User: The target is a Rab-GAP TBC domain-containing protein from Euteleostomi.

Target sequence: MLGLRSDQEVLGELVRTKAPAVGQLMDQYPGIWTLVVSRWFICLYIDILPIETVLRIWDCLFYEGSKVLFRVALTLIVHHQSEILRARSLPDVCECFKQITQGAFTLDCHTFMQKIFSEPGSLSRTTIEKLREKYRKQVEEESHQP

Starting antibody Fv: VH: QVQLQQSGPELVRPGASVKMSCKASGYTFTGYYMHWVKQRPGQALEWIGMILPLSGKPTLNQKFRGKATLNVDKSSNTAYMQLSSLTSEDSAVYYCARESYYDAYWGQGTTLTVSS VL: DIQMTQSPASLSASVGETVTITCRASENIDGDLTWYQQKQGKSPQLLVYNANSLAEGVPSRFSGSGSGTQFSLKINSLQPEDFGGYFCQHYLYLRVTFGGGTKLEVK

Backbone model:
Amino acid sequence: MLGLRSDQEVLGELVRTKAPAVGQLMDQYPGIWTLVVSRWFICLYIDILPIETVLRIWDCLFYEGSKVLFRVALTLIVHHQSEILRARSLPDVCECFKQITQGAFTLDCHTFMQKIFSEPGSLSRTTIEKLREKYRKQVEEESHQP
Amino acid sequence: QVQLQQSGPELVRPGASVKMSCKASGYTFTGYYMHWVKQRPGQALEWIGMILPLSGKPTLNQKFRGKATLNVDKSSNTAYMQLSSLTSEDSAVYYCARESYYDAYWGQGTTLTVSS
Amino acid sequence: DIQMTQSPASLSASVGETVTITCRASENIDGDLTWYQQKQGKSPQLLVYNANSLAEGVPSRFSGSGSGTQFSLKINSLQPEDFGGYFCQHYLYLRVTFGGGTKLEVK
């Protein structure tokens, strides 16, 4: 569970870099990343994305490791940035994050898989590991508070 | 059903401050922005700002920075707006509103009169 | 910030006529435009969201259109209850902008 909470916060940090306007919107909602993307990471996108696309993502997990999970999430968010920015409430945000996983963009698994390696841009393994350590320490400090 | 009940009319002197309220019912108060809007007689609506009760974090129109202060009390489902350093330009009807993508609910308005 | 320019500011018409009110955005807002009706002494009521979708309970004689920077609200066959104020609004990511409003008066 520590690694999962850390990776959801890591995604939040990556979004602040790759899609700053979305990052700013999401920062209005405490705990939002856990609320909207926890099932993405827990379920490895099962029942989140179309099945053919999920199977292609799992093939990449074997060769790329968990970094591909961030590529998928960032691609979904960056591609749907304007739709996310229309949200006016917490329910609007939740509905939007549900809807962006289930459209024509994700149904064409071949095109979608190409985009997850291009649209996020450079995604350094070193950067991800630094962010994981940062948020792992924060979670541990919260657990040891008097 | 969604309802926004605003506090009653205010008559105040220039230079004073006033605090008005907007009590919400019929929905989950914490998950929706509460907006505040000014309307002078015969004039257009002017957005003052909004506050998300979940975070307590306000976002203000730049024009109203230093004039308006937004707060919420989650335990009573009530939003508050304080206006400071009042002048005759602040005489208006003030609305609270809860908006989402598909719908909007407005309070009945609070009339503020600033008079010597 | 985005500016919303609404015209005309005032419009006189008779019951049964068809009228059109316009709203122009200072930059492309795709379809993110809302129309409100406000009768004298009352709070605003939602008419149209997403430029062309009627809100619940709004009569079909109202219609919204447009995209990008140019938007219109059309009222077919005006009824006595349609006279009053009309405003456009744009919301995007923590910002709200209202148009200047149009007063629709009986001729």
């Amino acid at each position: 569970m520590l690694g999962l909470r850390s990776d959801q916060e890591v995604l939040g940090e990556l979004v602040r870099t790759k899609a700053p306007a979305v990052g700013q919107l999401m920062d209005q909602y405490p705990g939002i990343w856990t609320l909207v993307v926890s099932r993405w990471f827990i379920c490895l996108y099962i029942d989140i994305l179309p099945i053919e696309t999920v199977l292609r993502i799992w093939d990449c997990l074997f060769y790329e490791g968990s970094k591909v999970l961030f590529r998928v999430a960032l691609t979904l968010i960056v591609h749907h940035q304007s739709e996310i920015l229309r949200a006016r409430s917490l329910p609007d945000v939740c509905e939007c994050f549900k809807q962006i996983t289930q459209g024509a963009f994700t149904l064409d698994c071949h095109t979608f898989m190409q985009k997850i390696f291009s649209e996020p841009g450079s995604l350094s393994r070193t950067t991800i590991e630094k962010l994981r350590e940062k948020y792992r320490k924060q979670v541990e400090e919260e657990s040891h508070q008097p | 059903q969604v309802q926004l009940q605003q506090s009653g009319p205010e008559l105040v002197r220039p230079g004073a401050s006033v605090k008005m309220s907007c009590k919400a019912s019929g929905y989950t108060f914490t998950g929706y922005y509460m907006h505040w809007v000014k309307q002078r007689p015969g004039q257009a609506l002017e957005w003052i700002g909004m506050i998300l009760p979940l975070s307590g974090k306000p976002t203000l129109n730049q024009k109203f920075r230093g004039k308006a202060t937004l707060n919420v009390d989650k335990s009573s489902n009530t939003a508050y707006m304080q206006l400071s350093s009042l002048t005759s330009e602040d005489s208006a009807v003030y609305y609270c509103a809860r908006e989402s993508y598909y719908d909007a609910y407005w309070g009945q308005g609070t009339t503020l009169t600033v008079s010597s | 910030d985005i500016q919303m320019t609404q015209s005309p500011a005032s419009l006189s018409a008779s019951v049964g006529e068809t009228v059109t009110i316009t709203c122009r955005a200072s930059e492309n807002i795709d379809g993110d435009l809302t129309w409100y009706q406000q009768k004298q002494g009352k709070s605003p009521q939602l008419l149209v969201y997403n430029a062309n979708s009627l809100a619940e309970g709004v009569p079909s004689r109202f219609s919204g259109s447009g995209s990008g920077t140019q938007f219109s609200l059309k009222i077919n066959s005006l009824q006595p209850e349609d006279f009053g104020g009309y405003f456009c609004q744009h919301y995007l990511y923590l910002r709200v902008t209202f148009g200047g409003g149009t007063k629709l008066e009986v001729k």

The structures and binding effects here are model predictions, so experiments might show something different.

What does Y93H do in the light chain (LC), numbering it and the heavy chain (HC) sequentially?

Expert: Predicted binding is about the same. In CDR-L3, LC Y93 rests against target A21, Q24 and L85 and hydrogen bonds to Q24. Histidine, another polar ring, keeps all these contacts, which may be why the swap matters so little. The starting design stays as the baseline.

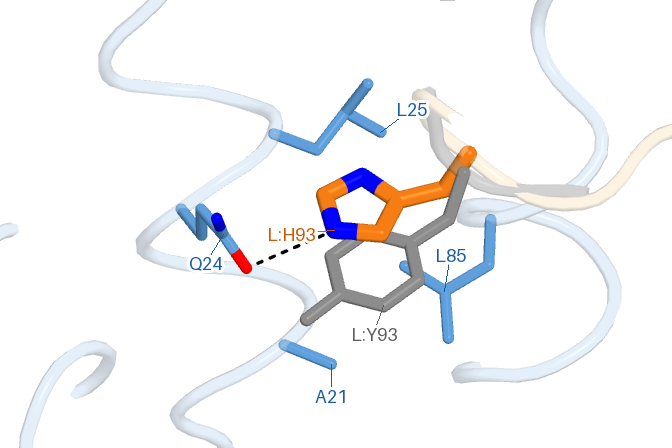
LC Y93H beside target A21, Q24, L25 and L85, with the old side chain gray, the new one orange and target residues blue. Each close-up shows one of several predicted models, with close polar atoms joined by dashes; the description keeps to bonds found in a majority of the models.

User: What about HC S100T?

Expert: It is expected to hurt. HC S100, in CDR-H3, only grazes target R88, S89 and D92, and with threonine the model cannot place the antibody reliably. The extra methyl group may crowd the loop, though the contacts do not establish that. Serine stays.

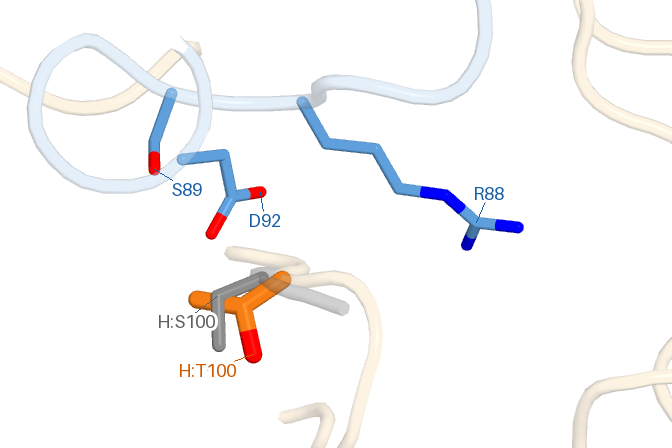
HC S100T with target R88, S89 and D92.

User: How does HC E99F fare?

Expert: It is predicted to strengthen binding greatly. HC E99 forms a salt bridge with target R88, whereas phenylalanine hardly reaches that arginine, so its own contact does not explain the gain.

Around it, the backbones of HC S100 and LC Y91 gain hydrogen bonds to target R88, and LC L94 meets target Q24. Hydrogen bonds from LC Q89 to target R88 and from the HC Y101 backbone to target D92 disappear. Plausibly, replacing the acid lets the arginine settle against backbone carbonyls in a better overall fit. This variant becomes the baseline.

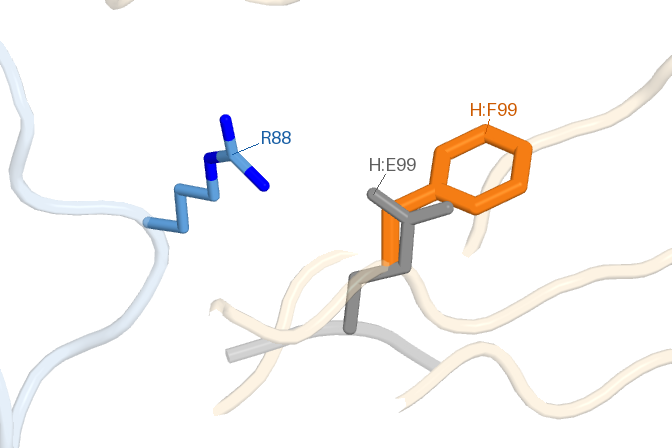
HC E99F with target R88.

User: What happens with LC Y91K?

Expert: Predicted binding is much weaker. LC Y91, in CDR-L3, lies against target R88 and holds it through a backbone hydrogen bond. With lysine, no dependable binding arrangement emerges. Losing the ring and putting a positive charge near arginine could both contribute. The baseline keeps its tyrosine.

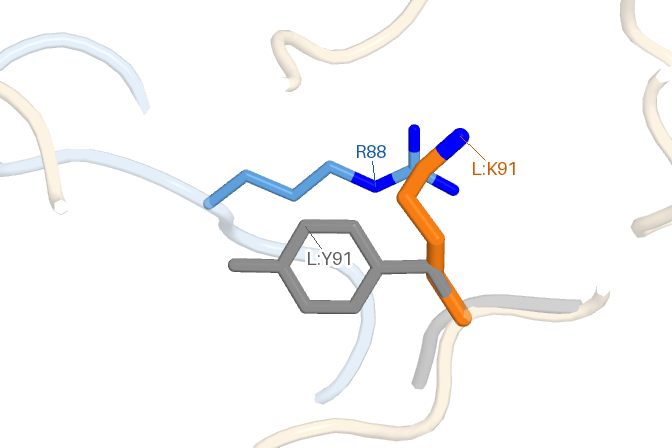
LC Y91K overlaid on the baseline pose, with target R88.

User: And HC Y32R/S100T?

Expert: This pair is far less likely to bind, by the model, and is dropped. HC Y32, in CDR-H1, covers target S89 and P91, while the HC S100 backbone bonds to target R88. The variant's placement is uncertain. Aromatic rings suit proline surfaces, so arginine may be a poor substitute, but the threenine-for-serine swap was already unfavorable alone and could share the blame.

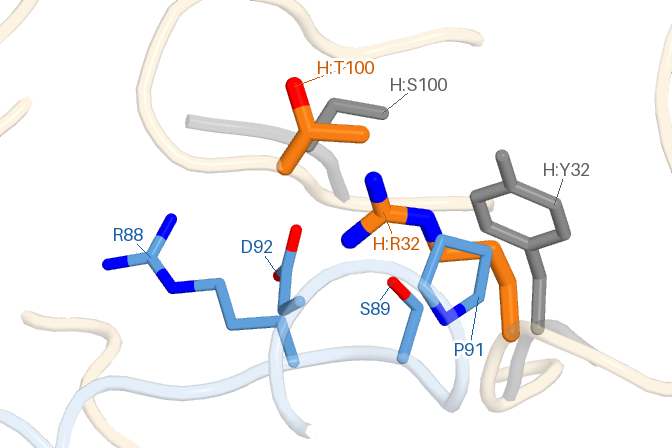
HC Y32R/S100T on the baseline pose, with target R88, S89, P91 and D92.

User: What does HC S55R/K57N do?

Expert: It is predicted to weaken binding sharply. In CDR-H2, HC S55 sits against target P30 and HC K57 against target Q28. The model cannot settle on a complex after the change. Arginine may be too large beside the proline, or asparagine too short to replace the lysine contact. Neither is kept.

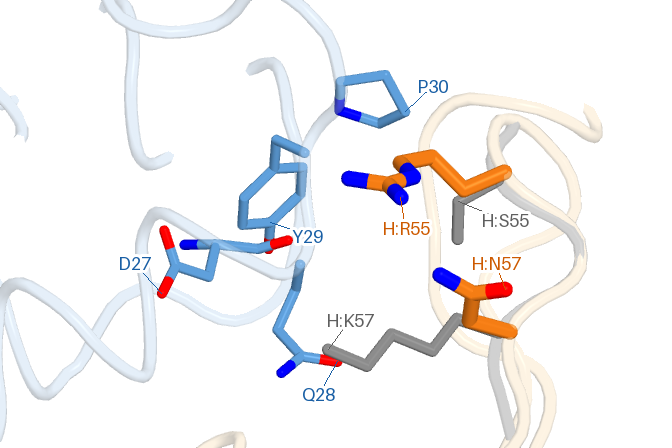
HC S55R/K57N on the baseline pose, with target D27, Q28, Y29 and P30.

User: How about HC L52S with LC L92I?

Expert: Together they are expected to hurt a great deal. HC L52 contacts target Y29, and LC L92 contacts target L85 and R86; their replacements cannot be positioned with confidence. Serine removes hydrophobic surface and isoleucine branches closer to the backbone, so either might spoil the packing. The baseline is unchanged.

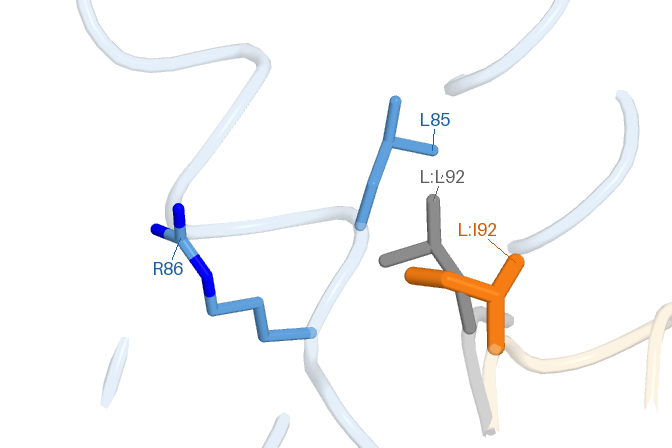
LC L92I on the baseline pose, with target L85 and R86.

User: And HC L52M with LC Y93H?

Expert: Predicted binding is stronger, and both mutations enter the baseline. HC M52 keeps a hydrophobic contact with target Y29. LC H93 retains the tyrosine's contacts with target A21, Q24, L25 and L85, including a backbone-to-backbone hydrogen bond with L85, and adds a bond to the A21 backbone. HC S55 also gains a hydrogen bond to the backbone of target Q28.

These new bonds may account for the gain. LC Y93H was neutral alone, but that was before HC E99F, so methionine cannot take sole credit.

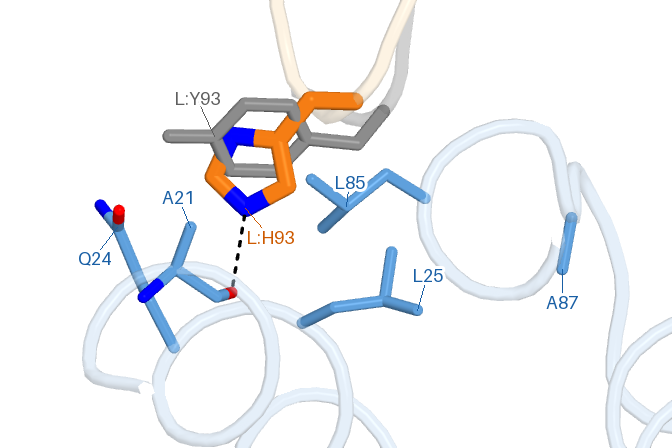
LC Y93H with target A21, Q24, L25, L85 and A87.

User: What comes of HC G31T/Y32R?

Expert: By the model, it is much less likely to bind, so the baseline stands. HC G31 makes a backbone-to-backbone hydrogen bond with target L90, next to the HC Y32 ring on target S89 and P91. No trustworthy structure results for the variant. Threonine might distort a backbone shape that glycine allows, and losing the ring is again a suspect.

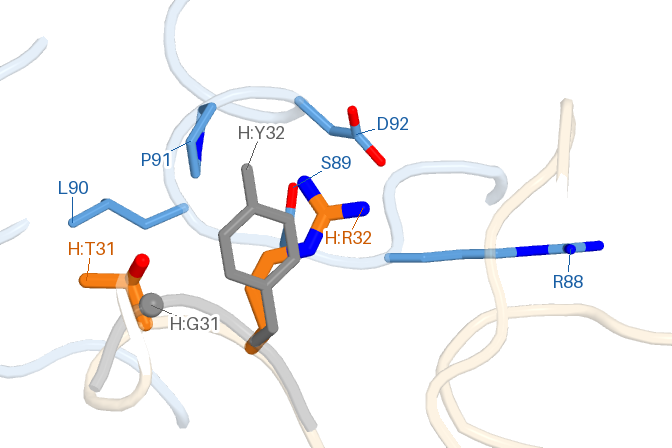
HC G31T/Y32R on the baseline pose, with target R88, S89, L90, P91 and D92.

User: What about HC G31R/S100Y?

Expert: It is predicted to weaken binding greatly and is set aside. Both original residues are small and bond through their backbones, HC G31 to target L90 and HC S100 to target R88. With the larger pair, the antibody has no well-defined position. There may be little room where the backbone approaches the target so closely.

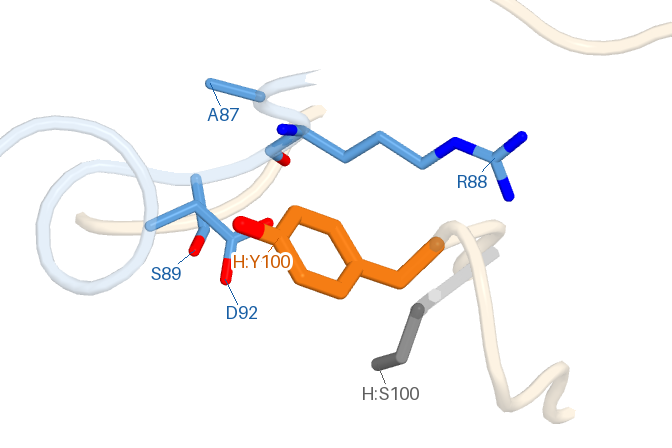
HC S100Y on the baseline pose, with target A87, R88, S89 and D92.

User: What does the reversal HC F99E do in this background?

Expert: Predicted binding becomes far weaker. Glutamate replaces phenylalanine's faint contact with a salt bridge to target R88, and the HC Y101 backbone bond to target D92 returns. However, HC S100 and LC Y91 lose their backbone bonds to target R88, and LC L92 leaves target R86. This supports the inference that the backbone arrangement suits target R88 better than charge pairing does. HC F99 stays.

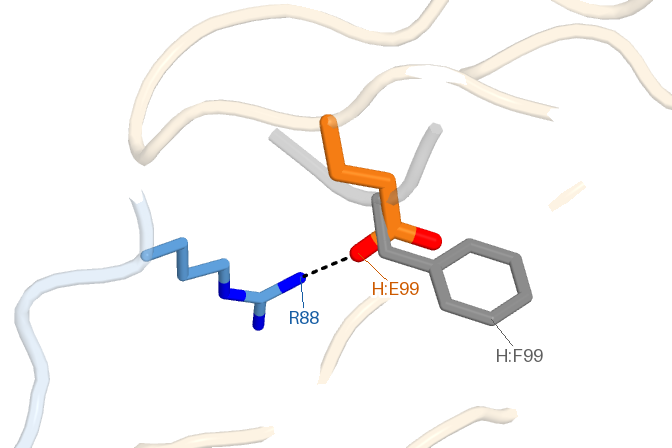
HC F99E with target R88.

User: How does HC F99Y with LC D32V fare?

Expert: It is expected to hurt badly. In the baseline, LC D32 of CDR-L1 lies against target R86 and forms a salt bridge with it. The variant docks differently: LC V32 meets target P20 and Q24, and HC residue 99 brushes target Q28 instead of R88. Losing the salt bridge could release an anchor, but the added tyrosine hydroxyl may also matter. Neither mutation carries forward.

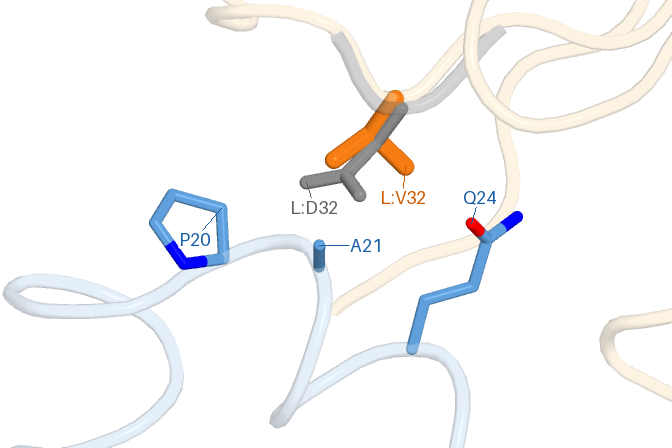
LC D32V with target P20, A21 and Q24, the old binder overlaid on the new pose.

User: What about LC L92M/L94I?

Expert: This variant is less likely to bind, by the model. LC L92 contacts target L85 and R86, while methionine shifts to S82 and L85. LC L94 rests on target Q24 and Q28, while isoleucine only skims Q24. Both sites remain hydrophobic, which suggests that shape matters in this part of CDR-L3. The leucines stay.

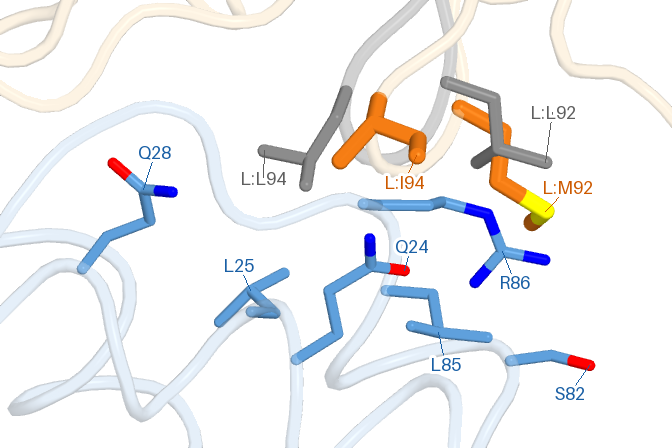
LC L92M/L94I with target Q24, L25, Q28, S82, L85 and R86.

User: And HC Y33F/S100G?

Expert: The pair is expected to help and becomes part of the baseline. In CDR-H1, HC F33 keeps the tyrosine's contacts with target Q28 and R88 and adds Y29. HC G100 preserves the backbone bond to target R88, although LC H93 loses touch with target L25. Removing the ring's hydroxyl may improve packing, and glycine may ease the loop's fit, but their effects are not separated.

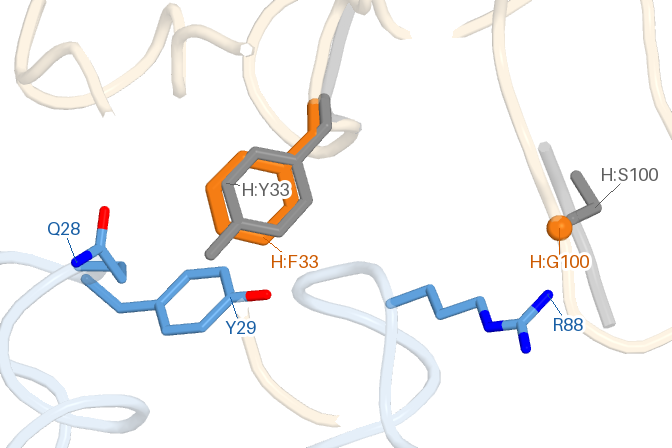
HC Y33F/S100G with target Q28, Y29 and R88.

User: What happens with HC F99I/G100K?

Expert: Predicted binding is much weaker. HC I99, like phenylalanine, makes only a glancing contact with target R88, and HC K100 keeps the backbone bond to it. Farther away, LC D30 loses a salt bridge to target R86. Lysine's charge may be unwelcome near these arginines, though the local contacts explain little. The baseline holds.

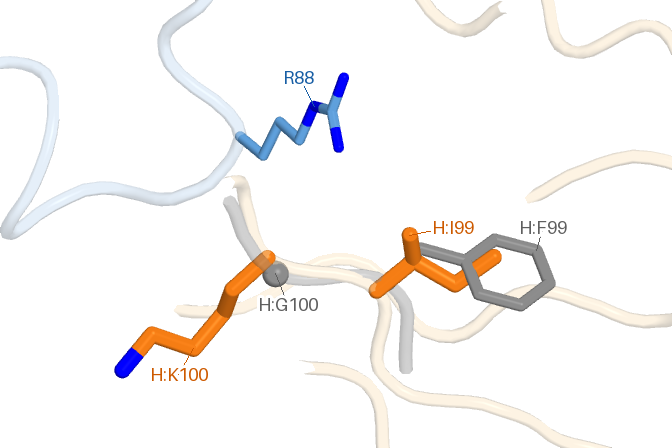
HC F99I/G100K with target R88.

User: How about HC Y32N with LC L94V?

Expert: The combination is predicted to weaken binding greatly. HC N32 gives up the ring's packing against target S89 and P91 and merely grazes R88 and S89. LC V94 keeps target Q24 but loses Q28. HC T59 gains a hydrogen bond to target Q28, apparently too little to compensate for the shorter side chains. Neither mutation is kept.

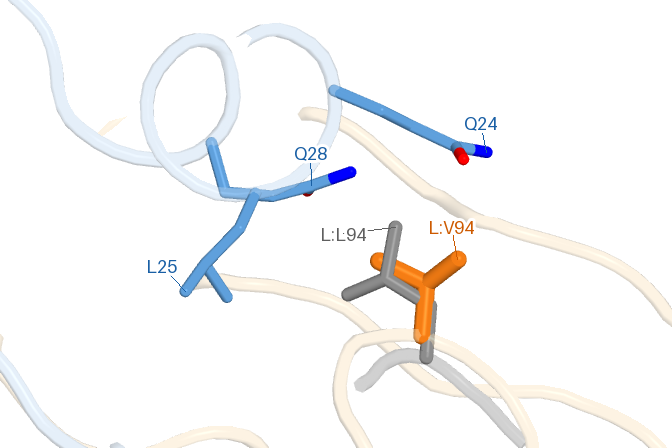
LC L94V with target Q24, L25 and Q28.

User: Which design comes out best, and what does this target want from a binder?

Expert: The best carries HC Y33F/L52M/E99F/S100G and LC Y93H. Its predicted binding is far stronger than the starting design's, and its interface is modelled with confidence.

Final design: VH: QVQLQQSGPELVRPGASVKMSCKASGYTFTGYFMHWVKQRPGQALEWIGMIMPLSGKPTLNQKFRGKATLNVDKSSNTAYMQLSSLTSEDSAVYYCARFGYYDAYWGQGTTLTVSS VL: DIQMTQSPASLSASVGETVTITCRASENIDGDLTWYQQKQGKSPQLLVYNANSLAEGVPSRFSGSGSGTQFSLKINSLQPEDFGGYFCQHYLHLRVTFGGGTKLEVK

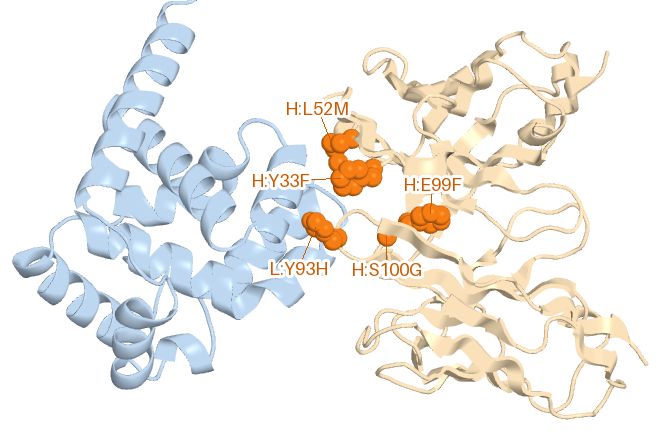
The whole final complex, with the target pale blue, the binder pale orange and side chains that differ from the start as orange spheres.

The predictions favor treating the target's two interface arginines differently. Target R86 pairs with the acids LC D30 and D32, flanked by HC Y101 and LC L92. Target R88 does better among the rings of HC F33 and LC Y91, with backbone hydrogen bonds from HC G100 and LC Y91. The clearest preference, seen in both directions, is phenylalanine over glutamate at HC 99.

Around that center, they favor glycine at HC 31 and 100, tyrosine at HC 32 over target P91, and hydrophobic HC F33 and M52 against target Y29. HC L54, S55 and K57 cover target P30 and Q28. Leucines at LC 92 and 94, with a polar ring between them, fit the surface around target Q24 and L85.

They disfavor lysine at LC 91 and threonine at HC 100. Evidence from paired mutations, which is less certain for each position, also argues against bulk at HC 31, 55 or 100, losing the HC 32 ring or the LC 32 acid, and reshaping the CDR-L3 leucines.